# Mutating a minibinder against an EfeO-type cupredoxin-like protein

The target was an EfeO-type cupredoxin-like domain-containing protein from Candidatus Bathyarchaeota archaeon.

Target sequence: MSTLGSRKAMLTCRTLGIIASALLVTSVSAAYYSHALPVYNISSVNIPEPCKRSQDSILVIQDGSGFNGSSTHGAPSNPWPKVHVHKGDTVNIIVCNVDKVQAHGFAINHYFDRGTALGPGQMYRLSFIAKDPGSFVIYCVVFCSAHNFMVAELIVT

Starting binder: DEEPERELLRLAERYIAVKRSGKDDREEIARIARELQEVFERFPRGTAAPGPAIRALVALAAMIQAGFDLRDIEAQYERYRALAAA

Predicted complex (target, then binder):
Amino acid sequence: MSTLGSRKAMLTCRTLGIIASALLVTSVSAAYYSHALPVYNISSVNIPEPCKRSQDSILVIQDGSGFNGSSTHGAPSNPWPKVHVHKGDTVNIIVCNVDKVQAHGFAINHYFDRGTALGPGQMYRLSFIAKDPGSFVIYCVVFCSAHNFMVAELIVT
Amino acid sequence: DEEPERELLRLAERYIAVKRSGKDDREEIARIARELQEVFERFPRGTAAPGPAIRALVALAAMIQAGFDLRDIEAQYERYRALAAA
């Protein structure tokens, strides 16, 4: 027969206070470390300045989350990020590897088949005329931890 | 050294066969995706895929993972074959 008075089955007011205090301290500590460490909201400020200031260039940010966060995308319900341009457009792309550790690759099927590799903190500029309409995969030519979801799509209409 | 390339190719051919069958075989597609992941993890991390044929095959695998239409996947497969024959 179990009883409500069992110390295992019922928390005292003091015990609840201790548990609540420990949870609060842990949460505050985690929030503090997030603010004191470079990872809190820093993703928006870790982008190299040339990548932030380009108004006439398409920005491709590479890190452990893929191209512009492509790890949060999937087909068919949530397609990979898409870059839309028109036939005849001059396409200017700035690729920035903001990963602090990994090299990542960048290529565009048809328009940039050779591709390039970027080390941590490197930038690459690419320009071409989008003369052939269609759908072209943007992908990583470097074997990295995000390889299976480091994809995007160039759409030329 | 070419063993992982052959496995990528076989996985791409399996995927194309499944999609051509018209059957909605979600479990086989999921198996192909997991096997693609395992093959990619066998390459030296941080190295670039060598040469245009292997890069075309890597693009094909990326298109499969992203869920491109079968037409686009078949076109890329033929592109790979043309580059591999050169």

All structures and outcomes were computed rather than measured, by predicting each complex and scoring its interface.

## 1. A62D

Binder Ala62, in helix 3, only grazed target Val151. The mutant was far inferior by the score, and the starting design remained the baseline. Asp62 lay against target Tyr139, while binder loop residues Thr47 and Ala49 lost their backbone hydrogen bonds to target Phe143 and Val141. A carboxylate is costly to bury and probably disturbed the fit against this largely hydrophobic patch.

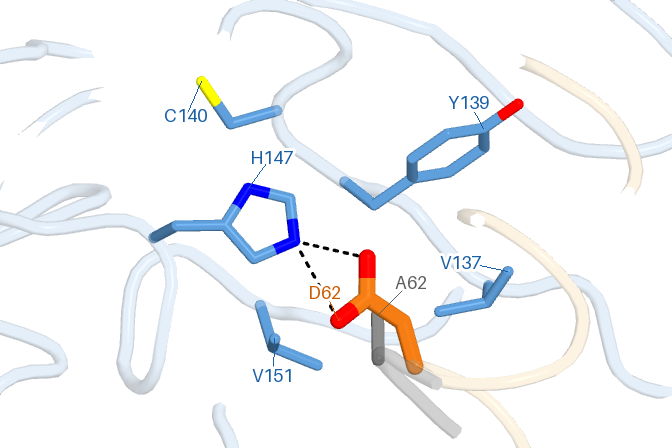
A62D, with the old side chain in gray, the new one in orange, and target residues including Tyr139, His147 and Val151 in blue. Throughout, dashed lines are the polar contacts of just the one model drawn; the text counts only contacts that most of the models share.

## 2. F43L

Phe43, in the binder loop after helix 2, rested on target Phe143. The score was about level with the baseline, and the mutation was not kept. Leu43 made the same contact, and binder Thr47 also settled against that ring, suggesting that position 43 did not need to be aromatic.

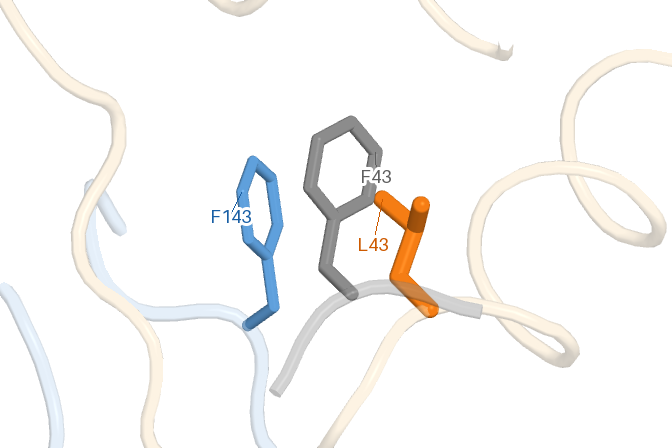
F43L beside target Phe143.

## 3. F43N

The same binder phenylalanine, in contact with target Phe143, became asparagine. By the score, this mutant was far inferior. Asn43 still reached Phe143, but the binder shifted: its Arg45 left target Cys144 and Ser145, and its Thr47 lost the backbone bond to Phe143. Since leucine was tolerated, a hydrophobic side chain here probably helped seat the loop.

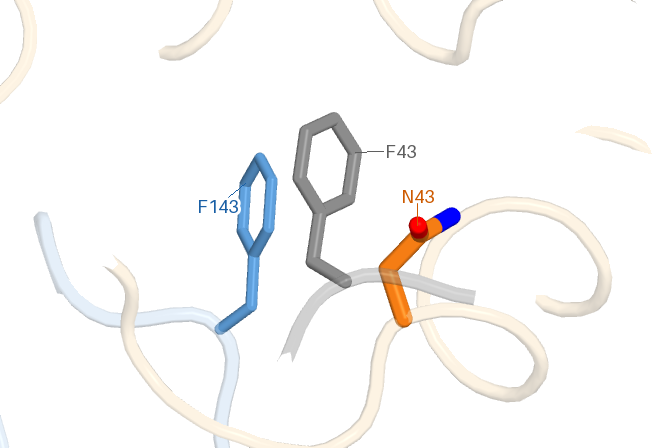
F43N beside target Phe143.

## 4. R55M

Binder Arg55, in helix 3, hydrogen-bonded to the backbone of target Arg114, touched target Val141 and bonded through its own backbone to target Tyr139. The mutant proved inferior by the score and was dropped. Met55 touched all three but lacked the bond to Arg114, and binder Thr47 and Ala49 lost their backbone bonds. Methionine offers length without a side-chain hydrogen-bond donor, so the mutation may have removed a useful polar anchor.

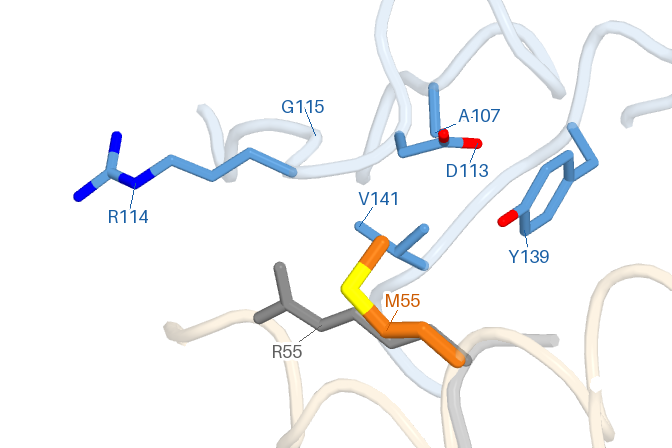
R55M among target residues including Asp113, Arg114, Tyr139 and Val141.

## 5. A33Y+P44K+A48V+A62P

Binder Ala33, in helix 2, had no consistent target contact. In the loop, Pro44 grazed target Phe143 and Ala48 grazed target Val141 through Phe143, while Ala62 in helix 3 lay near target Val151. The combination was far inferior by the score, and the binder could not be placed reliably. Proline may have disrupted helix 3, though no mutation was tested alone.

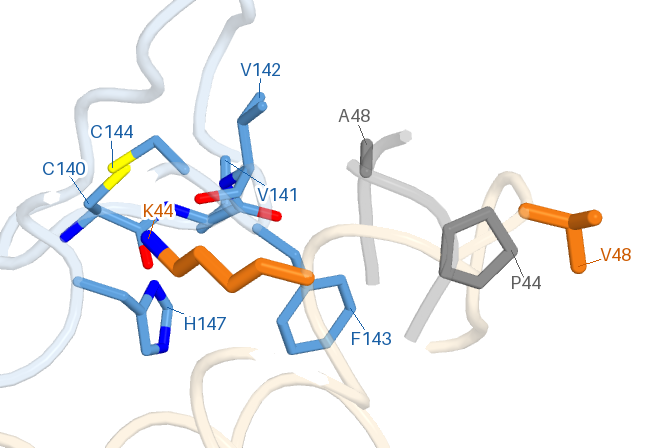
P44K and A48V laid onto the earlier design's pose, near target Val141, Val142 and Phe143.

## 6. Q37G

Binder Gln37, in helix 2, leaned on target Asn148. This mutant was superior by the score and became the baseline. Gly37 only brushed Asn148, and no new contact appeared to explain the gain. Removing the side chain may have relieved crowding.

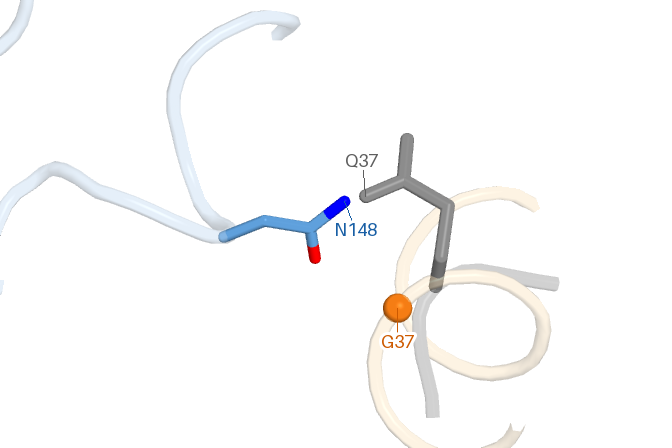
Q37G beside target Asn148.

## 7. E41P+A66D+F68K+R79Y

Binder Glu41 (helix 2) grazed target Ser145, and Ala66 (helix 3) touched target Trp80. The binder's loop residue Phe68 covered target Ser135, Phe136, Val137 and Glu153, while its Arg79 (helix 4) hydrogen-bonded to target Asn109 and formed a salt bridge with target Asp113. Far inferior by the score, the mutant was discarded. No dependable arrangement of the complex emerged. A helical proline, charges at hydrophobic contacts and removal of the salt bridge were all plausible causes.

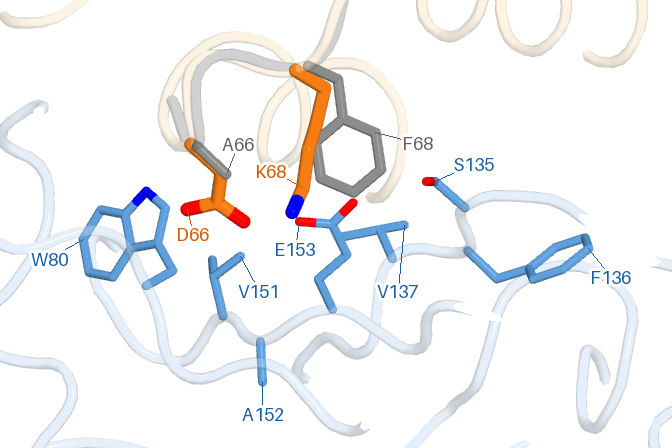
F68K and A66D laid onto the earlier design's pose, near target Trp80, Val137 and Glu153.

## 8. M63L

Binder Met63, in helix 3, sat against target Val137. The score was essentially unchanged, so methionine stayed. Leu63 preserved the contact; binder Gly37 gained a backbone hydrogen bond to target Asn148, and binder Gln76 lost its bond to target Asn109. Either hydrophobic side chain seemed able to cover the valine.

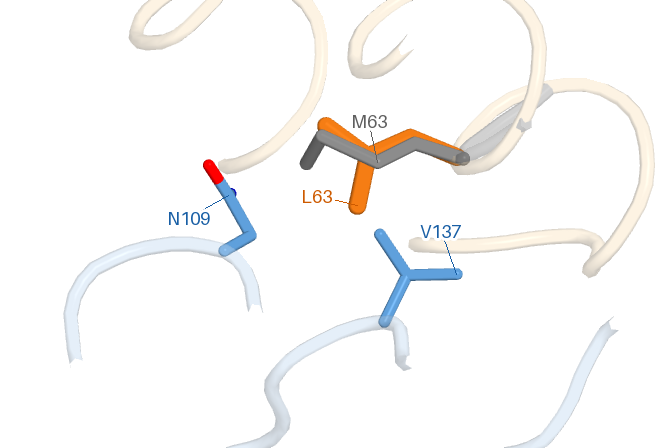
M63L near target Asn109 and Val137, with the old binder laid onto the new pose.

## 9. Q76Y

Binder Gln76, in helix 4, hydrogen-bonded to target Asn109. The mutant was inferior to the baseline by the score. Tyr76 bonded to both target Asn109 and Asp113, but binder Arg79 lost its own bond to Asn109. The bulky ring may have competed with the arginine, so that an added hydrogen bond brought no net benefit.

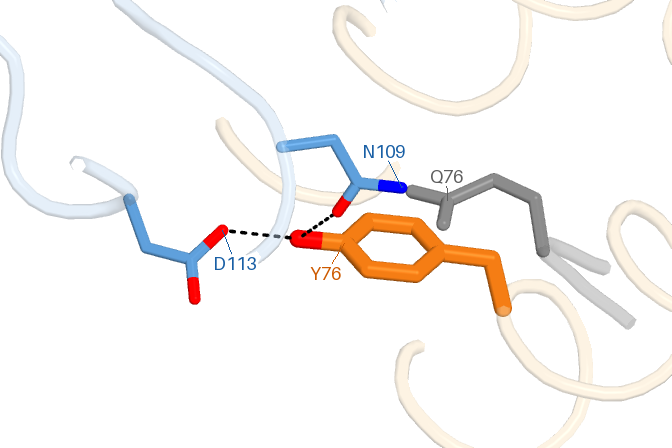
Q76Y with target Asn109 and Asp113.

## 10. F40L+F43I+R45N+F68I

Binder Phe40, in helix 2, contacted target Phe143 and His147. In the binder's loops, Phe43 met target Phe143, Arg45 met target Cys144 and Ser145, and Phe68 covered the patch around target Val137. The result was far inferior by the score, with no trustworthy placement of the binder. Removing three aromatic rings and shortening the arginine probably sacrificed too much contact surface, although the individual effects could not be separated.

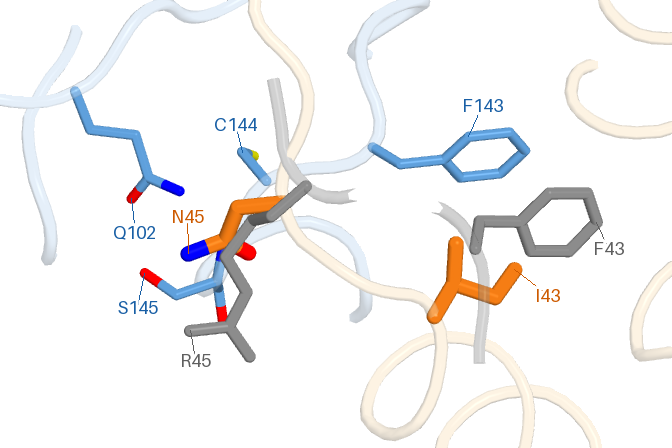
R45N and F43I with target Gln102, Phe143, Cys144 and Ser145.

## 11. Q65K

Binder Gln65, in helix 3, touched target Asn148 and hydrogen-bonded through its backbone to target Trp80. By the score, lysine was superior, and it joined Q37G in the baseline. Lys65 kept both contacts and added a hydrogen bond to the backbone of Asn148, while binder Arg55 came to rest on target Arg114. The longer, flexible side chain probably brought its amine within reach of the backbone carbonyl.

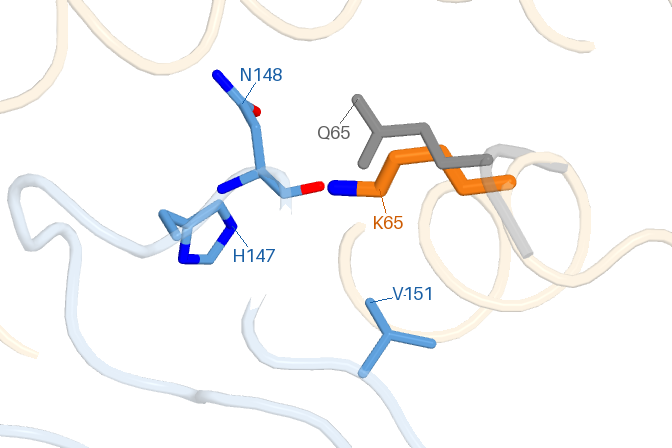
Q65K with target His147, Asn148 and Val151.

## 12. F68A

Binder Phe68, in the loop after helix 3, spanned target strand residues Ser135, Phe136, Val137 and Glu153. The truncation was inferior by the score and was not retained. Ala68 made no lasting contact, and binder Thr47 and Ala49 exchanged their backbone bonds for contacts with target Ala103 and Val141, respectively. The ring likely anchored one end of the interface and so helped align the other.

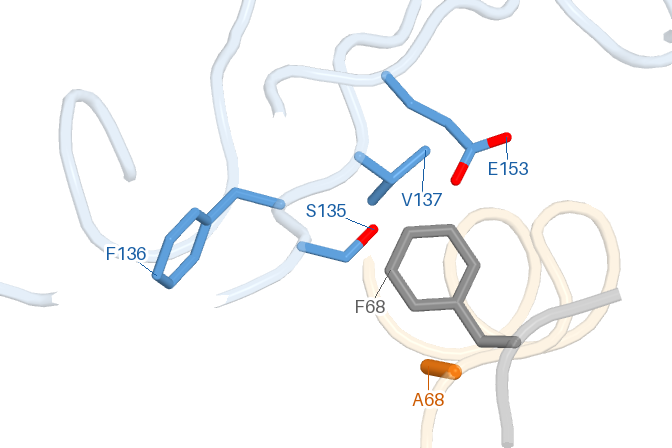
F68A with target Ser135, Phe136, Val137 and Glu153.

## 13. E41N+A49I+A62H+A66G

Binder Glu41, in helix 2, had no consistent contact in this baseline. The binder's loop residue Ala49 paired backbones with target Val141 and touched target Phe143. In helix 3, Ala62 rested on target Tyr139, and Ala66 skimmed target Trp80, Val151 and Glu153. The mutant was superior by the score, and all four mutations entered the baseline.

Asn41 hydrogen-bonded to target Asn148, and Ile49 kept alanine's contacts while also nestling against target Val141. His62 lay against target Tyr139 and Val151 and bonded to target His147, whereas Gly66 remained marginal. Binder Phe40 traded target Phe143 for Asn148, and binder Arg55 gained a backbone bond to target Tyr139 but lost its Arg114 bond and Val141 contact. Fuller packing and new polar bonds probably helped, though no mutation could be credited alone. Unlike aspartate at position 62, histidine can hydrogen-bond while uncharged.

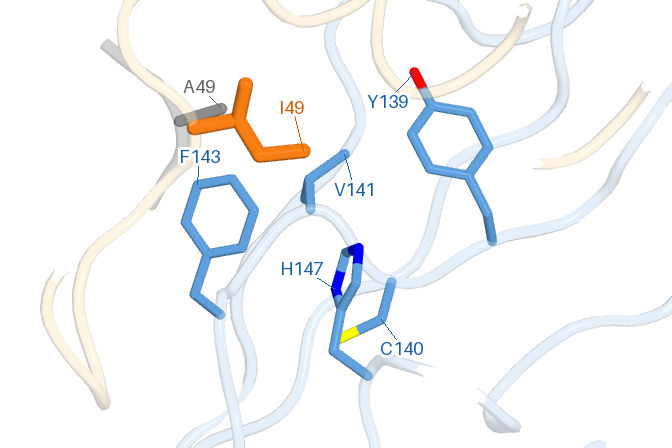
A49I among target residues including Tyr139, Val141 and Phe143.

## 14. F40L+P44L+A59H+M63E

Binder Phe40 (helix 2) contacted target His147 and Asn148, and Pro44 (loop) grazed target Phe143. In helix 3, binder Ala59 and Met63 sat on target Tyr139 and Val137, respectively. This set was far inferior by the score and left the binder's position uncertain. Added bulk against Tyr139 or a charge against Val137 may have been responsible, but the two leucines could not be ruled out.

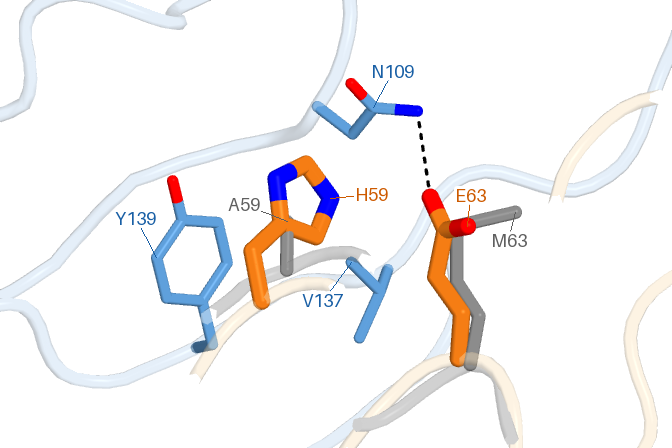
A59H and M63E with target Asn109, Val137 and Tyr139.

## 15. E38A+F40W+R45L+V58I

In binder helix 2, Glu38 had no regular partner, and Phe40 touched target His147 and Asn148. Binder Arg45 (loop) lay along target Cys144 and Ser145, and Val58 (helix 3) met target Tyr139 and Phe143. By the score the mutant was far inferior, and the baseline stood.

Trp40 added contact with target Phe143 and a hydrogen bond to target Asn148, while binder Asn41 lost its bond to that residue. Leu45 retained only Cys144, Ile58 kept valine's partners, and Ala38 stayed off the target. Tryptophan may have crowded Asn41, but these modest changes did not fully explain so large a drop.

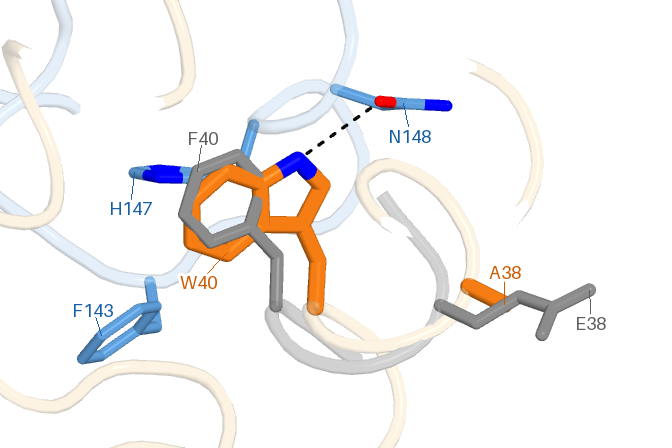
F40W and E38A with target Phe143, His147 and Asn148.

## Final design and design lessons

The best design was mutant 13, carrying Q37G+E41N+A49I+A62H+Q65K+A66G. It was far superior to the start by the score, and its interface was predicted with confidence.

Final binder: DEEPERELLRLAERYIAVKRSGKDDREEIARIARELGEVFNRFPRGTAIPGPAIRALVALAHMIKGGFDLRDIEAQYERYRALAAA

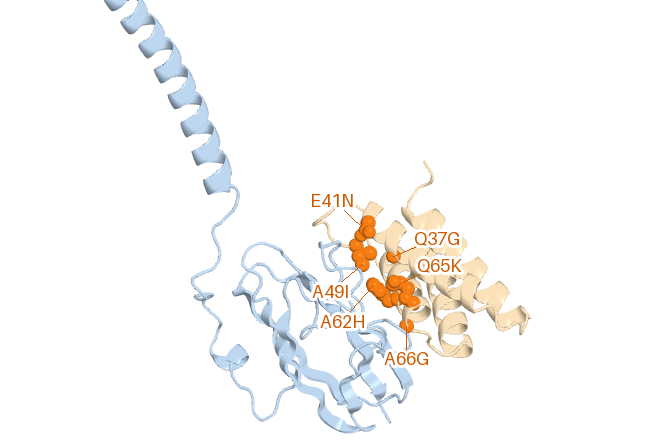
The final complex, with the target in pale blue, the binder in pale orange and side chains that differ from the start as orange spheres.

The predictions favored a binder loop whose positions 46, 47 and 49 paired backbones with target Phe143 and Val141; several inferior mutants lost part of this pairing. Around it they favored hydrophobic cover from the binder: phenylalanine or leucine at 43 on target Phe143, methionine or leucine at 63 on target Val137, and Phe68 across the target's strands. The best design also kept Phe40, Arg45, Val58 and Ala59, which were only changed in combinations.

Among polar contacts, the predictions favored binder Arg55 near the backbone of target Asp113 and Arg114, Gln76 at target Asn109, and Arg79 bridging target Asn109 and Asp113. Near target Asn148, they preferred glycine at binder position 37 and lysine at 65. Binder Asn41, Ile49, His62 and Gly66 were supported only as a group.

They disfavored a negative charge at binder position 62, a small polar residue at 43, methionine at 55, tyrosine at 76 and truncation at 68. Combinations that put proline in a helix or replaced several hydrophobic contacts at once also fared poorly.